Biochemist: A leucine on one of the target's strands stands out, because the starting nanobody touches both its side chain and its backbone. The target is exodeoxyribonuclease III from Bacteroidota, possibly just one domain of it.

Target sequence: MKLISWNVNGIRAIAQKNFFEDFKNLNPDILCLQETKAQDGQVAETLTHVEGYYLYSNSAGRKGYSGTAILSKTEPLSVINNIGLADHDTEGRVICAEYEQFYLINVYVPIRGTT

Starting nanobody: QVQLQESGGGLVQAGSSLRLACAATGSFSNIYFTGWYRQAPGKQRGMVAIILDSGRTKYADSVKGRFTISRDNAKNTVYLQMNSLKPEDTATYYCHAAAYKRRGTAIAYRFYWGQGTQVTVSS

Co-folded model of the target and the binder:
């Protein structure tokens, strides 16, 4: 099983560059995306060409900010877009996917200030 | 499961019109958008026109003013009216739907494609 985590820093922007070529070469079983910076519908429109994957997206309430997504060859048993905290619910930072033998948690952890 | 069936393709002269239809069948839930994509030999599959669940439409620049997408919800059918056809419009036209469904607390997207219908525009 190939599991990849990728902070794309804007899914629509990277889709104009090498995203699809790199995705094809990587051929992941599961791809975790962070910083999609797009609403769920825009993520779906951008990734509509990715065949053979299920797409799950959790966008922030604020446009052009944060956002997480999972592309999975196997349909998860369940998916939860947050951990029950209000701040995380509005920030689009978490997707938890339940599979037959494990749980997968995709988390965007923002960098606090410039350190 | 959603099944998409295209119809209305064919060979026509430049300047002619065609109307494509895409009938959706099977069990399905909410459709976020439906539309038409096309692929010419040696090219990537690209968006031609989509209609969102809100009724808003989007078009590729190359077809604006010539093509019109419409939806008949009673028949679960989406149409593409293609006017003033050019040789550059020659391609396989694919019906496409992006469905969504609640899975736990998340929204899952599923993508469906038709088998394609050939449109050939001779000069």
């Amino acid at each position: 099983m190939k599991l990849i985590s990728w902070n794309v820093n804007g899914i629509r922007a990277i889709a104009q560059k090498n995203f699809f070529e790199d995705f094809k070469n990587l051929n992941p079983d599961i791809l975790c995306l962070q910083e999609t910076k797009a609403q769920d519908g825009q993520v779906a429109e951008t990734l509509t060409h990715v065949e053979g994957y299920y797409l799950y997206s959790n966008s922030a309430g604020r446009k052009g900010y944060s956002g997480t997504a999972i592309l999975s060859k196997t349909e998860p048993l369940s998916v939860i877009n947050n951990i029950g905290l209000a701040d995380h619910d509005t920030e689009g930072r978490v997707i938890c996917a339940e599979y037959e033998q494990f749980y997968l948690i995709n988390v965007y952890v923002p960098i606090r200030g410039t350190t | 499961q959603v099944q998409l069936q295209e119809s209305g393709g064919g060979l026509v002269q430049a300047g002619s019109s065609l109307r494509l239809a895409c009938a959706a069948t099977g069990s399905f839930s909410n459709i976020y958008f439906t539309g038409w994509y096309r692929q010419a030999p040696g090219k990537q599959r690209g968006m031609v026109a989509i209609i969102l669940d809100s009724g808003r439409t989007k078009y590729a620049d190359s077809v604006k003013g010539r093509f019109t997408i419409s939806r008949d919800n009673a028949k679960n059918t989406v149409y593409l009216q293609m006017n003033s056809l050019k040789p550059e419009d020659t391609a396989t036209y694919y019906c496409h739907a992006a469905a969504y469904k609640r899975r736990g607390t998340a929204i899952a997207y599923r993508f469906y494609w038709g088998q394609g219908t050939q449109v050939t525009v001779s000069s």

How does this binder sit?

Structural biologist: Numbering sequentially along each chain, without an antibody scheme, that leucine is target L55. The binder's CDR3 lies along its strand, while CDR1, CDR2 and framework residues meet the neighbouring helix and loop. Every structure and every effect on binding here is a computational judgement, not a measurement. Each round mutates the template, meaning the best design so far.

Biochemist: Say we put F33L into the binder. Gain, loss, or no real change?

Structural biologist: A large predicted loss. In CDR1, F33 rests against E45 on the target helix, and with leucine the binder has no reliable placement. The broad ring probably offers a surface that leucine cannot match.

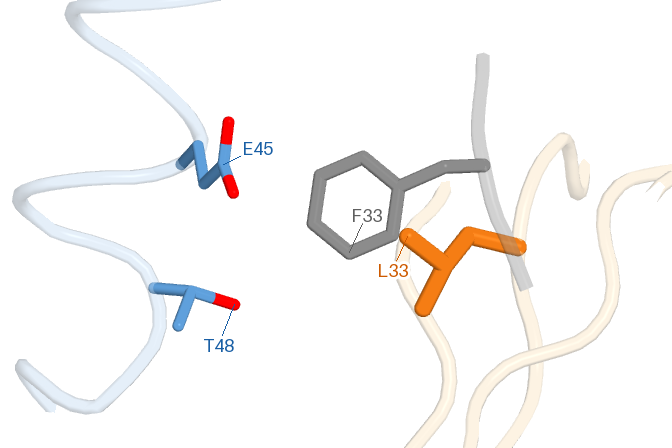
F33L near target E45 and T48, with the old side chain gray, the new one orange and target residues blue. Only one of the repeated predictions is pictured each time, with dashes for its possible hydrogen bonds; some don't hold up in repeat predictions, and the text doesn't count them.

Biochemist: Does R103K raise, lower or preserve binding?

Structural biologist: It is predicted to preserve it. This CDR3 arginine only grazes target E75 and V79. Lysine forms a salt bridge with E75 and leans on V79, and binder R110 gains a hydrogen bond to target Y54. Such pairings may add little if water competes for them. The template keeps arginine.

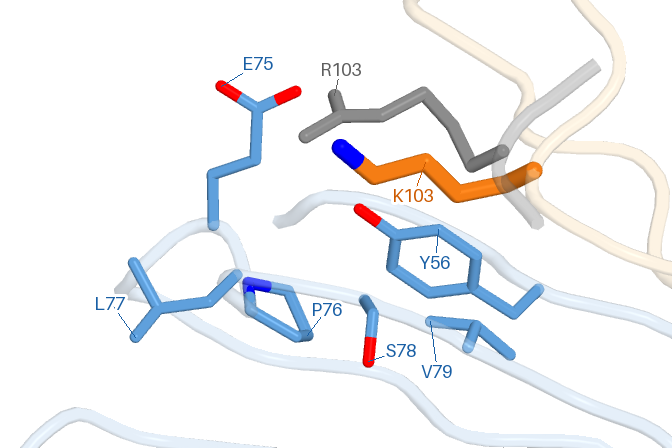
R103K with target Y56, E75 and V79 among the surrounding residues.

Biochemist: In the model, does I50V tighten or loosen the complex?

Structural biologist: Neither. I50, in CDR2, just brushes target E45, and the shorter valine makes no lasting contact. That touch seems dispensable, though the mutation is not kept.

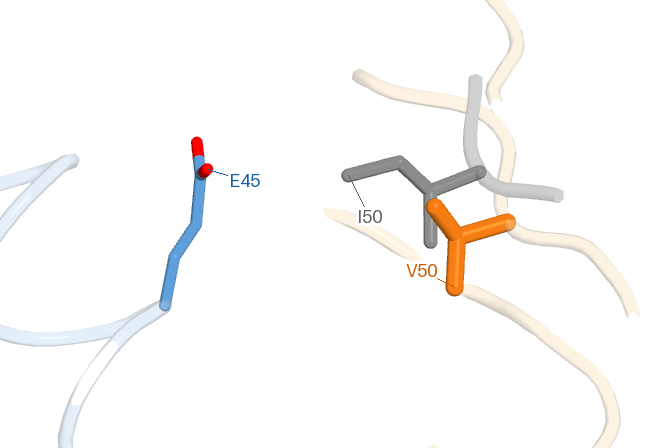
I50V beside target E45.

Biochemist: Does I107Y leave binding unchanged?

Structural biologist: Yes, as computed. I107, in CDR3, skims target L55, Y56 and S57. Tyrosine lies against target D40 and makes a backbone hydrogen bond with S57, but such a bond needs no particular side chain. Isoleucine stays.

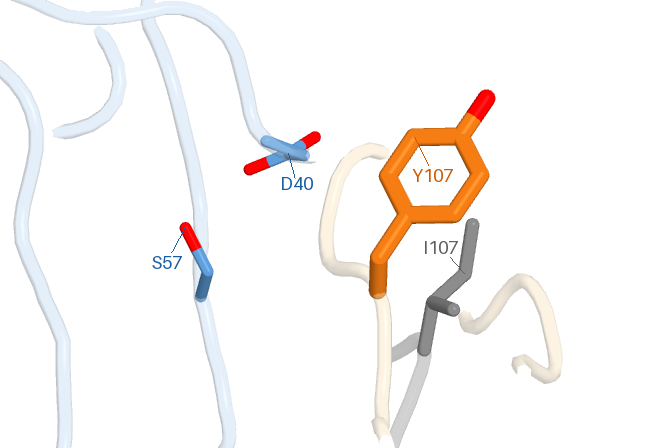
I107Y with target D40 and S57.

Biochemist: Is it true that F111V would leave binding unaffected?

Structural biologist: No, predicted binding drops sharply. F111, in CDR3, nestles among target A44, L47, T48 and L55, a largely nonpolar patch between helix and strand. With valine, no convincing complex emerges. It is presumably too short to fill that space.

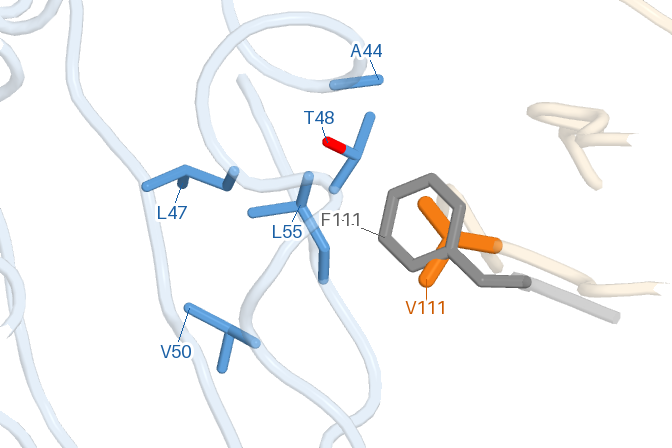
F111V among target A44, L47, T48, V50 and L55.

Biochemist: Suppose we introduce I50T. Gain, loss, or no real change?

Structural biologist: A predicted loss, with the binder's placement now uncertain. Isoleucine's faint contact with target E45 cannot explain it, since valine gives that up harmlessly. Threonine is about valine's size but polar, so the binder may need a nonpolar residue here to support its own surface.

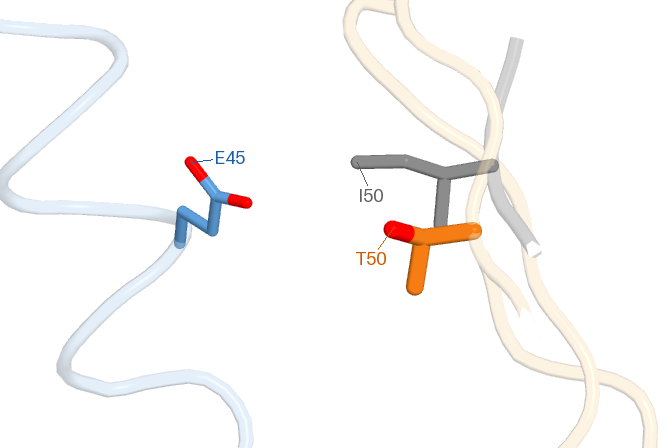
I50T next to target E45.

Biochemist: Is binding raised, lowered or preserved by T105P?

Structural biologist: Preserved, in the prediction. T105, in CDR3, lightly touches target N81, and proline sits more fully against it. The loop appears to accept the rigid ring without profiting, so threonine remains.

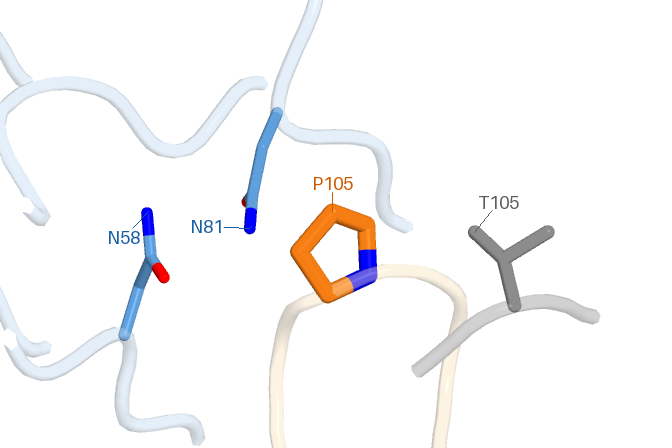
T105P near target N58 and N81, with the old binder laid onto the new pose.

Biochemist: Does Y109F tighten or loosen the modelled complex?

Structural biologist: It tightens the modelled complex greatly and becomes the template. Both CDR3 rings lie against target D40, A44 and L55, and both residues hydrogen-bond to L55 backbone to backbone. The one addition is that binder F33 now reaches target A44, so the contacts say little about a gain this large. Perhaps tyrosine's hydroxyl sheds water here without finding a good partner, a cost phenylalanine avoids.

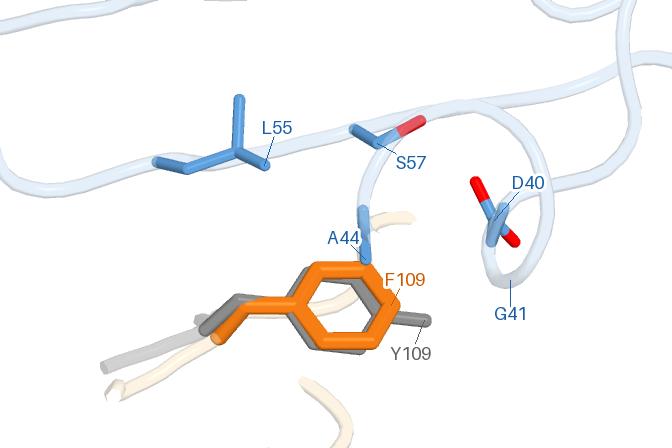
Y109F with target D40, G41, A44, L55 and S57.

Biochemist: Is binding unchanged by H96R?

Structural biologist: No, it is predicted to go down. H96, at the base of CDR3, hydrogen-bonds to target T48. Arginine keeps that bond, adds one to the T48 backbone and forms a salt bridge with target E51, which binder W113 also reaches. However, binder F33 loses target A44. The longer side chain may shift the binder, trading snug packing for polar contacts. Histidine stays.

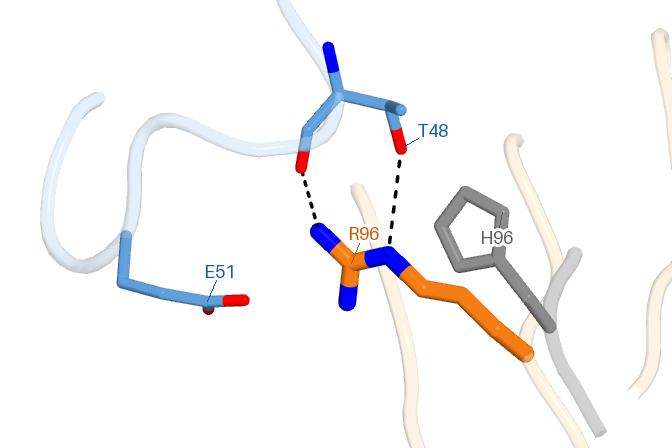
H96R with target T48 and E51.

Biochemist: Would F33V leave binding unaffected?

Structural biologist: No, the computed drop is steep. The template's F33 covers target A44 and E45, whereas valine leaves the binder without a dependable pose. Taken with leucine, this suggests that greasiness is not enough and the ring's size or flatness matters.

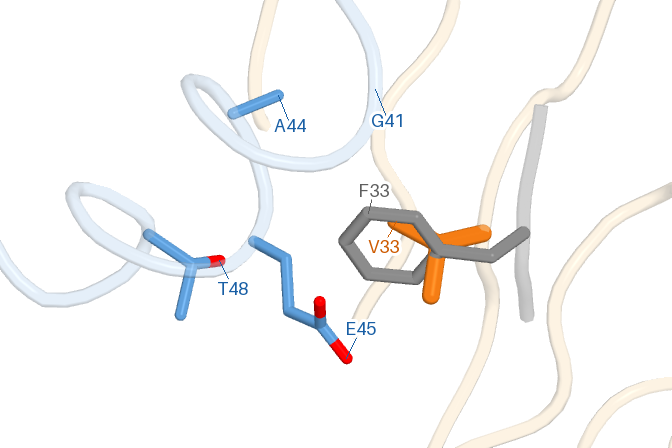
F33V facing target G41, A44, E45 and T48.

Biochemist: Say we engineer in A106I. Gain, loss, or no real change?

Structural biologist: A predicted gain, and it joins Y109F in the template. This CDR3 alanine scarcely reaches target S57, N58 and V79. Isoleucine fits against target Y56, N58, V79, I80, N81 and I95, and binder T105 settles against N81. The larger nonpolar side chain seems to fill a hollow on the strands that alanine leaves vacant.

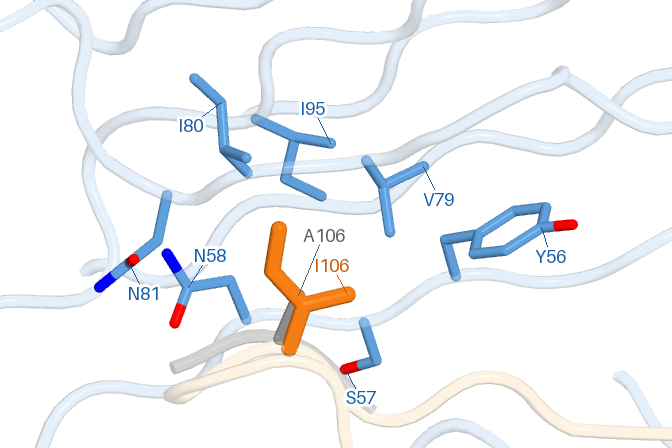
A106I amid target Y56, S57, N58, V79, I80, N81 and I95.

Biochemist: Does Y32E raise binding, lower it or preserve it?

Structural biologist: It raises predicted binding and is carried forward, making the template Y32E+A106I+Y109F. In CDR1, tyrosine and glutamate both rest on target G41, and no new salt bridge appears. The contacts do not explain the gain.

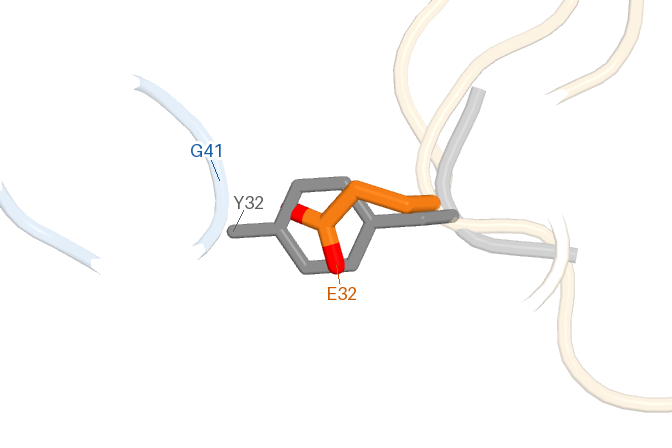
Y32E beside target G41.

Biochemist: Is the modelled complex tighter or looser with F109K?

Structural biologist: Far looser in the model. Phenylalanine lies on target D40, A44 and L55, but with lysine the binder finds no trustworthy position. Although D40 offers an opposite charge, placing a charged group against A44 and L55 probably costs too much. The ring is retained.

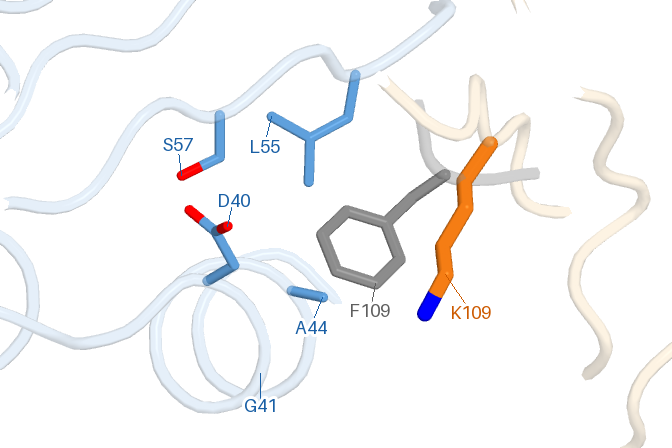
F109K near target D40, G41, A44, L55 and S57.

Biochemist: Does binding stay the same with I106P?

Structural biologist: No, it is computed to fall. Proline keeps most of isoleucine's partners but loses target Y56. Binder T105 gives up its hydrogen bonds to target N58 and N81, and binder R103 leaves V79. New contacts, including a salt bridge from binder K101 to target E75, fail to compensate. Proline likely fills the hollow less well and reshapes the loop, so isoleucine stays.

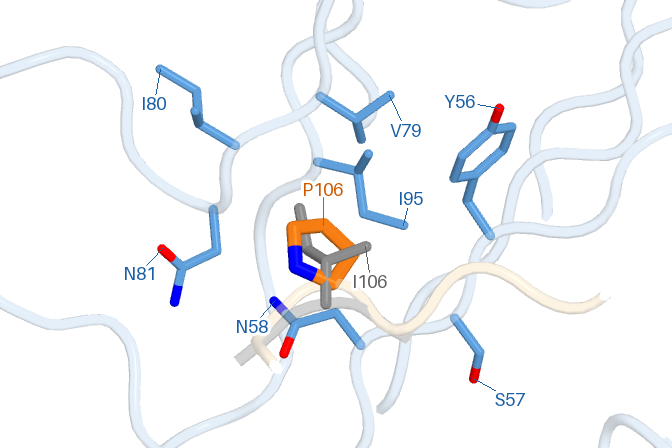
I106P amid target Y56, S57, N58, V79, I80, N81 and I95.

Biochemist: Is it true that F109N would have no effect on binding?

Structural biologist: No, predicted binding drops, and the template stands. Asparagine keeps the backbone bond and the packing with target L55, but loses phenylalanine's hold on D40 and A44. Alongside tyrosine and lysine, this points to a site that prefers a large, wholly nonpolar side chain.

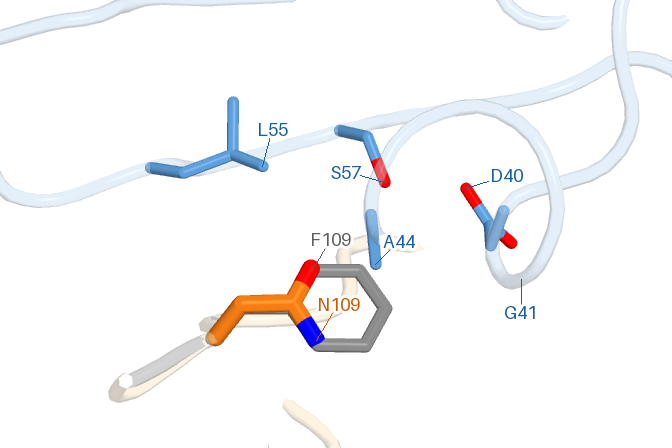
F109N near target D40, G41, A44, L55 and S57.

Biochemist: Suppose we make I107L. Gain, loss, or no real change?

Structural biologist: No real change is predicted. The template's isoleucine by now touches target D40 and bonds to the S57 backbone, and leucine does likewise. Binder T105 gains a backbone hydrogen bond to target N81, while binder F111 loses target L47. As with tyrosine, the exact side chain seems secondary, and isoleucine remains.

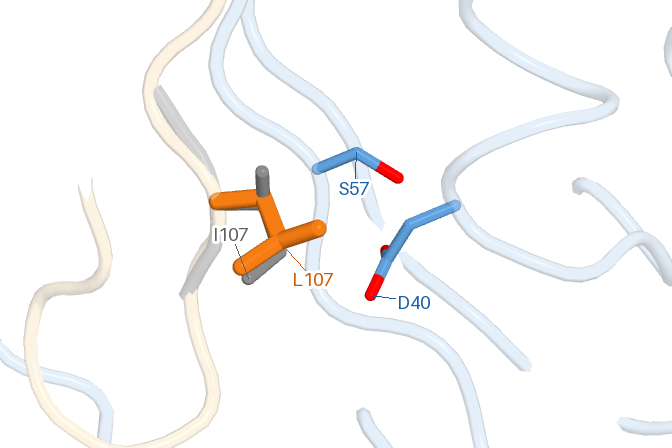
I107L with target D40 and S57.

Biochemist: Does R103Y raise, lower or preserve binding?

Structural biologist: It preserves modelled binding and is not adopted. Tyrosine leans on target V79 as arginine does, though binder T105 stops packing against target N81. Since lysine is tolerated too, neither charge nor shape seems decisive here.

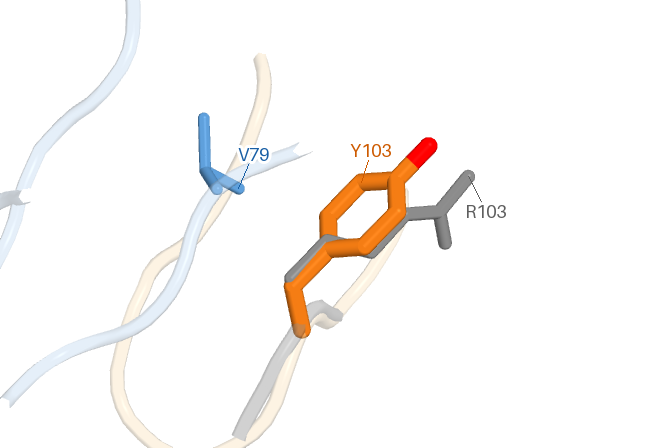
R103Y beside target V79.

Biochemist: Which design comes out best overall?

Structural biologist: Y32E+A106I+Y109F, which is predicted to bind far better than the start and has a confidently modelled interface.

Final nanobody: QVQLQESGGGLVQAGSSLRLACAATGSFSNIEFTGWYRQAPGKQRGMVAIILDSGRTKYADSVKGRFTISRDNAKNTVYLQMNSLKPEDTATYYCHAAAYKRRGTIIAFRFYWGQGTQVTVSS

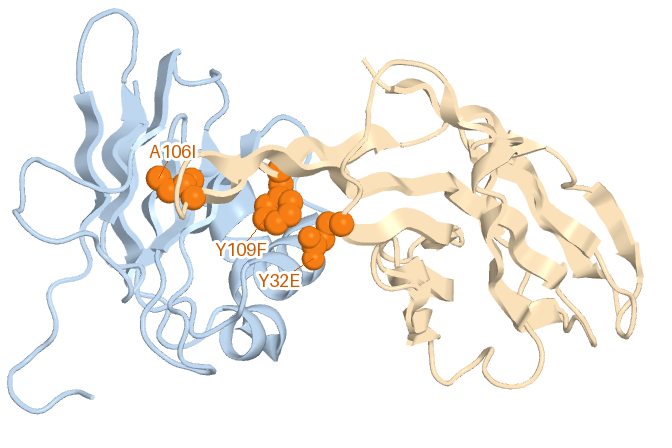
The whole final complex, with the target pale blue, the binder pale orange and side chains that differ from the start as orange spheres.

Biochemist: So what does this target want from a binder?

Structural biologist: The predictions favor nonpolar side chains that fit closely. Phenylalanines at binder positions 33, 109 and 111 gather around target A44, with the CDR3 pair also covering L55. Isoleucine at binder 106 fills the hollow by target Y56, V79, I80 and I95, and the backbone at binder 107 and 109 pairs with target S57 and L55.

Around that core, the predictions prefer histidine to arginine at binder 96, glutamate to tyrosine at 32, and a nonpolar residue at 50. Positions 103, 105 and 107 tolerate the alternatives tried. Salt bridges from binder R45, K58 and R110 to target E51, E45 and E75 are present, but no round tests them directly.

The predictions argue against shrinking the rings at 33 or 111, placing a polar or charged group at 109, putting proline at 106, or adding a salt bridge at the expense of packing.